Biochemist: The target is multifunctional methyltransferase subunit TRM112-like protein: MKLLTHNLLSSHVRGVGTRGFPLRLQATEVRINPVEFNPDFVARMIPKVEWAALVQAADTLNLAEVPKEPTEGYEHDETFLRKMHHVLLEVDVLEGTLQCPESGRLFPISRGIPNMLLNDEETET

The starting design is a 66-residue minibinder: SRKMRLMAKVLRLMRMAEKYGEKRIYGVLEVLYEMLQKYSEEEEISLIESIADEIENTLEKIAAKQ

Here is the predicted structure of the unmutated complex.
Amino acid sequence: MKLLTHNLLSSHVRGVGTRGFPLRLQATEVRINPVEFNPDFVARMIPKVEWAALVQAADTLNLAEVPKEPTEGYEHDETFLRKMHHVLLEVDVLEGTLQCPESGRLFPISRGIPNMLLNDEETET
Amino acid sequence: SRKMRLMAKVLRLMRMAEKYGEKRIYGVLEVLYEMLQKYSEEEEISLIESIADEIENTLEKIAAKQ
């Protein structure tokens, strides 16, 4: 699971509403998977990132410092874009858990794939 | 072609994300589609494909309750 993917996921457990984000990440196995740097792609992803959630996930994984916010003019800052490329795309969580911050529901990560499935009792109809 | 099949996949994933109310996933898939229209190099296409595949696997693990 890339950290870009973590940034996209919410818990939909019944009753959590918008409080199912960010998911608390715990990793038991992490791999660095090299990806060719594309600065245009990374720059286009930055506005889509929920930044506070990314900072928390990066801190949990003890990654290189992620700035608390994108710097002004980041589209032309190659150092920043390379750092975000590494953090968003090259870190791969293979095994671990994602926890709903409101309900405490644990979702497994197995073989790099988060399983967000809920049973019938956990869903809103 | 590989690119055309990937564009079709991204569009299918956008429809899935919309159906499931996954607004952030939809927004990322829009950017992937837009960039894929411009991309022609193998590395550029491979980047989009790897992210689309991860999103597809994730959506299948959200949507299995349909």

Where do they meet?

Structural biologist: The binder's second and third helices lie across the target's L8, L9, F41 and M45, a hydrophobic surface bordered by K2, E36, R44 and the I113 to L117 loop. All structures and binding outcomes here are predictions, untested by experiment.

Biochemist: The starting design is our baseline. What happens in the first trial, E22->Y with I51->L?

Structural biologist: Binder loop residue E22 hydrogen-bonds to target H12, and I51 in helix 3 rests against target F41. Predicted affinity is lower with the pair. Y22 touches H12 without the hydrogen bond, while L51 keeps F41 and reaches target K2. The lost bond may matter, but neither change is tested alone.

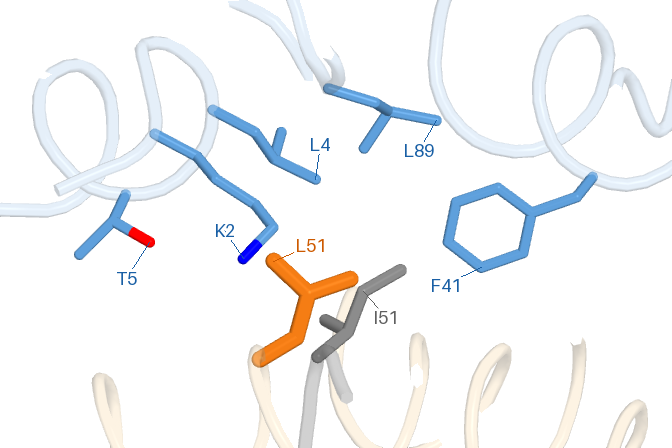
I51->L near target K2 and F41, with the old side chain gray, the new one orange and target residues blue. The close-ups each come from a single predicted structure, whose polar contacts are dashed; only those that persist from model to model count as bonds in the text.

Biochemist: What about E54->K?

Structural biologist: E54, in helix 3, sits against the target's M1, K2 and T5. It forms a salt bridge with K2 and hydrogen-bonds to T5 and the K2 backbone. Predicted binding is greatly reduced. The binder adopts a different pose, with K54 bonding to the backbone of target G17. Lysine cannot accept those original hydrogen bonds and probably repels K2.

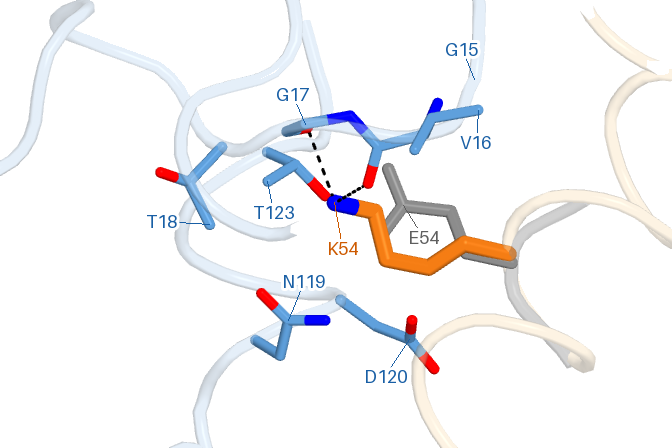
E54->K near target G17, with the old binder laid onto the new pose.

Biochemist: And V31->E?

Structural biologist: V31, in helix 2, contacts target R44, M45 and K48. This variant is expected to be a stronger binder and becomes the baseline. E31 still lies against R44 and M45 and forms a salt bridge with R44, while binder E34 loses its own. Position 31 may be better placed to combine packing with charge pairing.

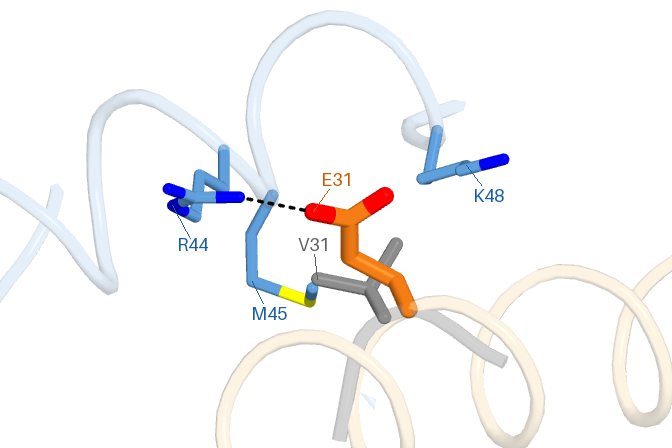
V31->E beside target R44, M45 and K48.

Biochemist: How does E43->R with E54->Q fare?

Structural biologist: E43, in helix 3, lies against the like-charged target E36, while E54 engages target K2 and T5. Predicted binding is reduced. R43 gains a salt bridge with E36, but Q54 merely touches K2. The new charge pair apparently cannot make up for the polar contacts lost at 54.

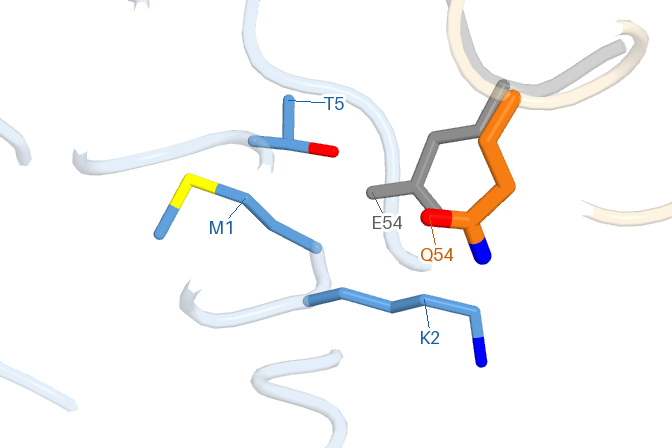
E54->Q beside target M1, K2 and T5.

Biochemist: What does Q66->D do?

Structural biologist: Q66, the binder's last residue, only grazes target T125. Predicted binding is essentially unchanged, so the baseline stays. D66 finds no lasting partner, which suggests that this tip contributes little.

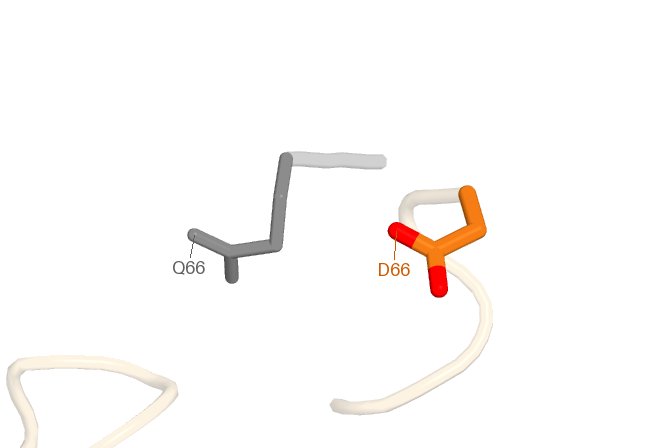
Q66->D, with the old binder laid onto the new pose and no target residue near enough to draw.

Biochemist: And R24->L together with E31->R?

Structural biologist: R24, in helix 2, hydrogen-bonds to the backbone of target N7 and lies against L8, F21 and E50. Binder E31 pairs with target R44. Predicted affinity is far lower. The variant cannot be placed reliably, so its contacts are unknown. Leucine's side chain cannot hydrogen-bond, and R31 could repel R44; either or both may be responsible.

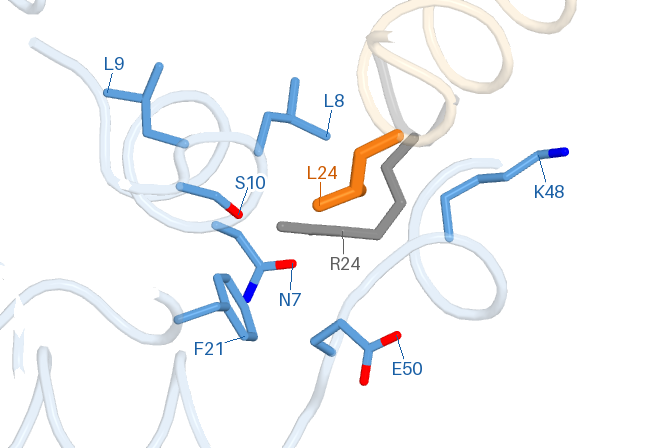
R24->L near target N7, L8, F21 and E50, with the variant laid onto the earlier pose.

Biochemist: What comes of Y39->R?

Structural biologist: Y39, in the loop between helices 2 and 3, hydrogen-bonds to target D40 and the F41 backbone. The variant is expected to bind more weakly. R39 makes no stable contact, despite the acidic D40 nearby, and binder K61 loses its backbone bonds to target M116 and L117. Contacts also form elsewhere, so the cause may not be purely local.

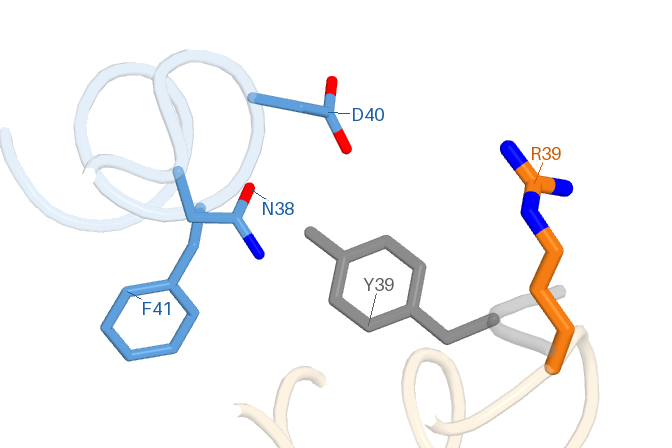
Y39->R near target N38, D40 and F41.

Biochemist: How about E43->V?

Structural biologist: E43 is the acid facing target E36. Predicted affinity stays about level, and the change is not kept. V43 still touches E36 without the like charge, so that repulsion seems to cost little.

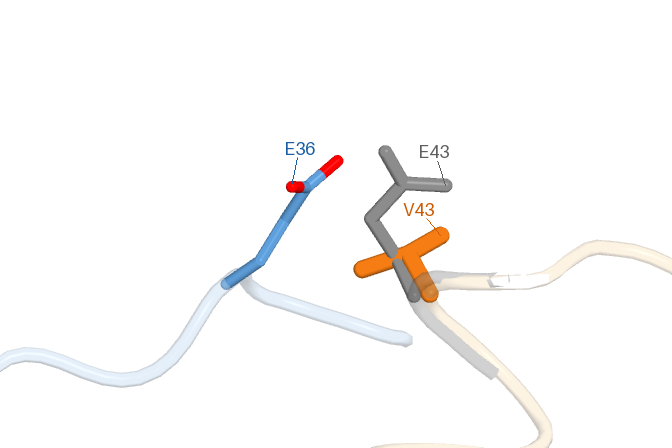
E43->V beside target E36.

Biochemist: What if Y39->M is combined with E54->I?

Structural biologist: Y39 bonds to target D40 and F41, and E54 to target K2 and T5. A much weaker binder is expected. M39 has no persistent contact, and I54 only rests against K2. Both sites lose their hydrogen bonds, though this trial cannot divide the cost between them.

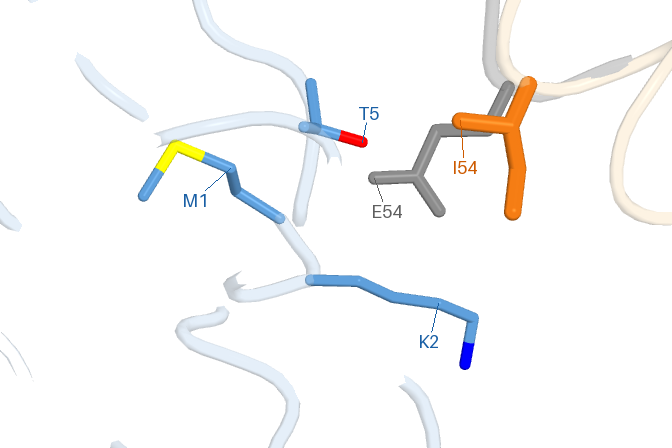
E54->I, from the paired change, near target M1, K2 and T5.

Biochemist: And E54->I alone?

Structural biologist: It replaces the same glutamate at target K2 and T5, leaving binder Y39 in place. Predicted binding is again sharply reduced. I54 touches K2 with no salt bridge or hydrogen bond. This change suffices for a large loss, probably because a hydrocarbon leaves the target's polar groups without a partner.

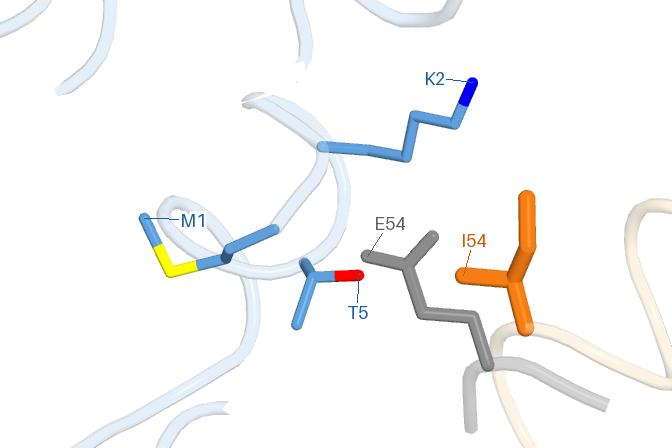
E54->I alone, near target M1, K2 and T5.

Biochemist: What happens with T58->L and I62->F?

Structural biologist: Both sit late in helix 3, T58 against target L9 and I62 against target M116. Predicted affinity hardly moves, and neither is carried forward. L58 adds target T5 and F62 switches to target H12, while binder N57 and K61 lose some contact with the target loop around N115. The larger side chains seem to trade one set of contacts for another.

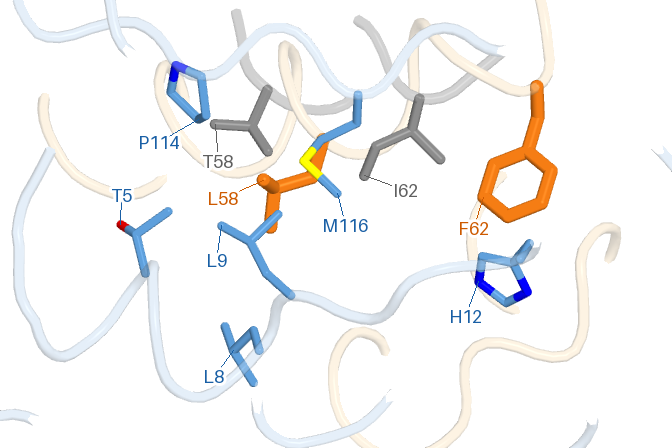
T58->L and I62->F among target T5, L9, H12 and M116.

Biochemist: What about E54->Q by itself?

Structural biologist: E54 offers both a charge and hydrogen-bond acceptors to the target's K2 and T5 site. With glutamine, predicted affinity is lower. Q54 keeps the bond to the K2 backbone but loses the salt bridge and the T5 bond. Since the two side chains are nearly the same shape, the carboxylate itself probably matters.

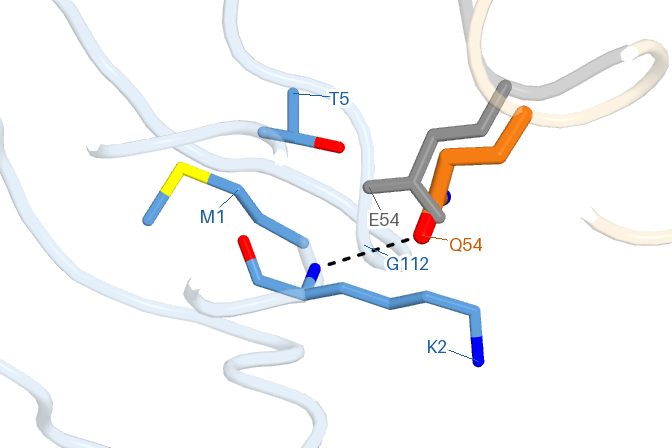
E54->Q near target M1, K2, T5 and G112.

Biochemist: And I48->T with E54->I?

Structural biologist: I48, in helix 3, leans on target F41, and E54 holds target K2 and T5. Predicted binding is reduced. The pose shifts, T48 has no settled contact, and I54 meets target T5, L9 and P114. That repacking might explain why the loss is milder than with E54->I alone.

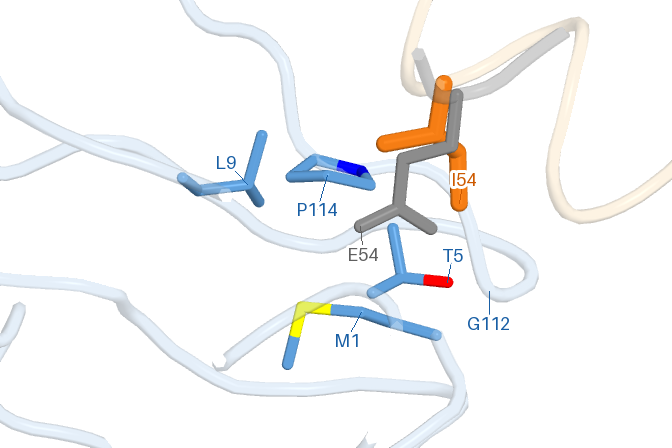
E54->I near target T5, L9 and P114, with the old binder laid onto the new pose.

Biochemist: How does E54->F compare?

Structural biologist: The baseline glutamate has its salt bridge to target K2 and hydrogen bonds to K2 and T5. This variant is expected to be a far weaker binder. F54 lies against both residues, but covering them apparently cannot replace bonding to them.

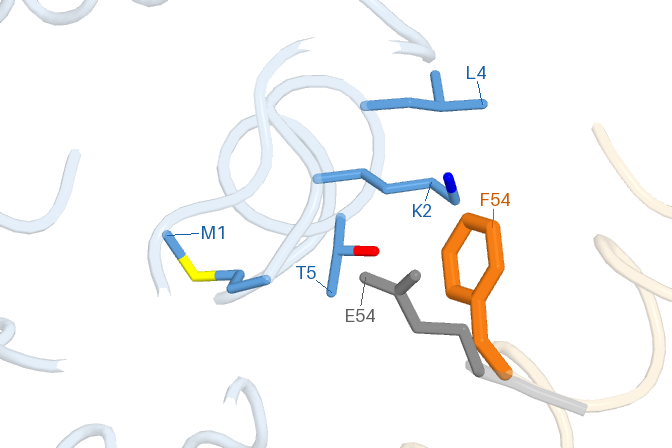
E54->F beside target M1, K2, L4 and T5.

Biochemist: What about E43->Y with K61->Q?

Structural biologist: E43 faces target E36. K61, near the end of helix 3, touches target N115 and pairs its backbone with those of M116 and L117. Predicted affinity is higher, and both changes join the baseline. Y43 rests on E36 without repulsion, while Q61 hydrogen-bonds to the backbones of target P114 and M116 and touches L117. Since removing the charge with E43->V made little difference, the gain may come from Q61 or the tyrosine ring, but neither is isolated.

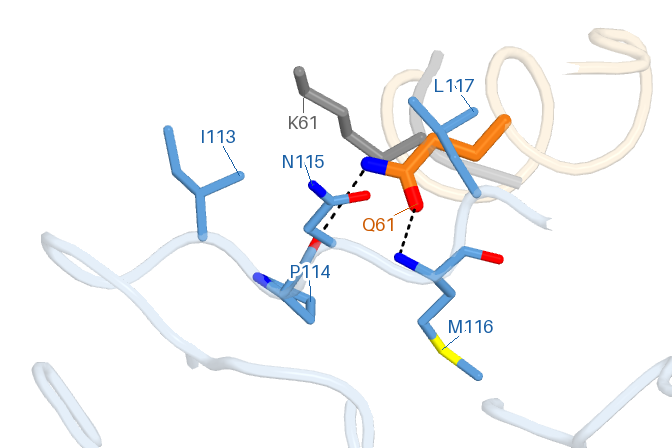
K61->Q along the target loop from I113 to L117.

Biochemist: And E31->V with Y39->N?

Structural biologist: E31 pairs with target R44, and Y39 bonds to target D40 and F41. Predicted binding is about unchanged, so the baseline stands. V31 contacts target F41, R44, M45 and K48, while N39 has no regular partner. Binder E34 regains its salt bridge to R44, which may compensate, but given the earlier trials at 31 and 39, the contacts do not fully explain the tie.

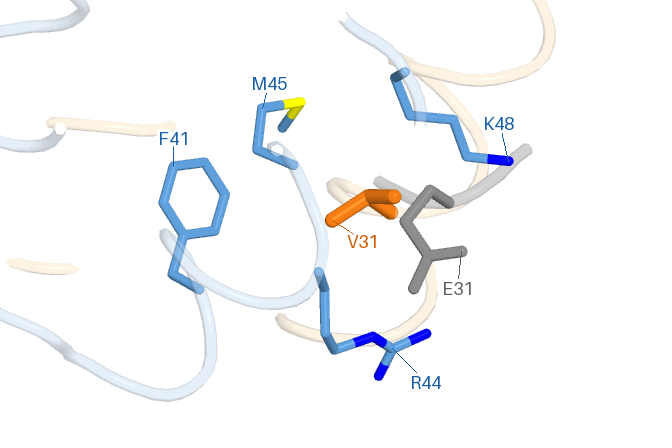
E31->V among target F41, R44, M45 and K48.

Biochemist: What do E22->H and E54->R do together?

Structural biologist: E22 hydrogen-bonds to target H12, and E54 engages target M1, K2 and T5. Predicted affinity is lower. H22 only brushes target L8, and R54 scarcely reaches target T5 and I113. Losing the carboxylate at 54 is a likely cause, though the lost H12 bond could contribute.

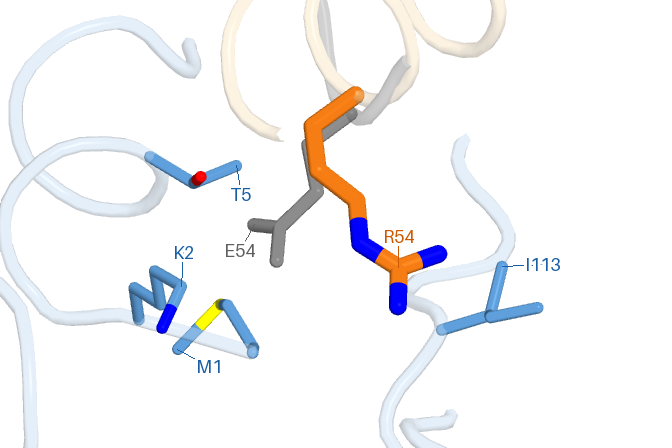
E54->R near target M1, K2, T5 and I113.

Biochemist: Which design comes out best overall?

Structural biologist: The one carrying V31->E, E43->Y and K61->Q. Its interface is modelled with confidence, and its predicted binding is much improved over the start.

Its sequence is: SRKMRLMAKVLRLMRMAEKYGEKRIYGVLEELYEMLQKYSEEYEISLIESIADEIENTLEQIAAKQ

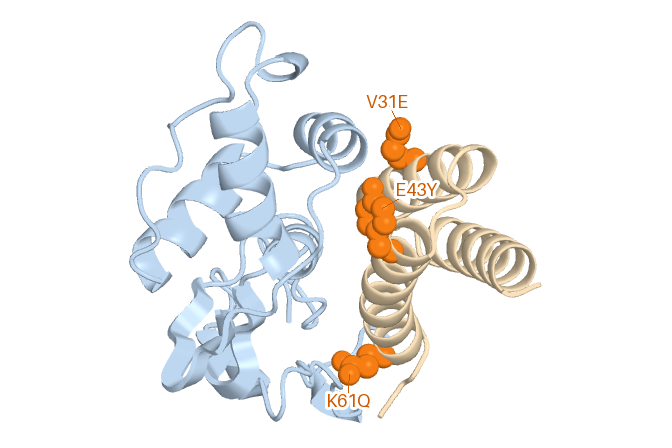
The final complex, with the target pale blue, the binder pale orange and the changed side chains E31, Y43 and Q61 as orange spheres.

Biochemist: So what does this target want from a binder?

Structural biologist: Most clearly, the predictions favor glutamate at binder position 54, bonding to target K2 and T5. They also favor glutamate at 31 beside target R44, although valine does about as well when paired with N39. Y43 and Q61 are favored as a pair, one against target E36 and the other bonding to the target's loop backbone.

The best model also covers target F41 with the binder's hydrophobic L32, M35, L47, I48 and I51, and target L8 with I25, V28 and I55, though most of these positions are never varied. Binder E22, R24 and Y39 add hydrogen bonds, whose individual worth is less certain.

Larger hydrophobic residues at 58 and 62 together, valine at 43 and aspartate at 66 bring no predicted gain. The predictions argue against arginine at 39, against L24 combined with R31, and above all against exchanging the acid at 54 for an amide, a hydrophobic group or a positive charge.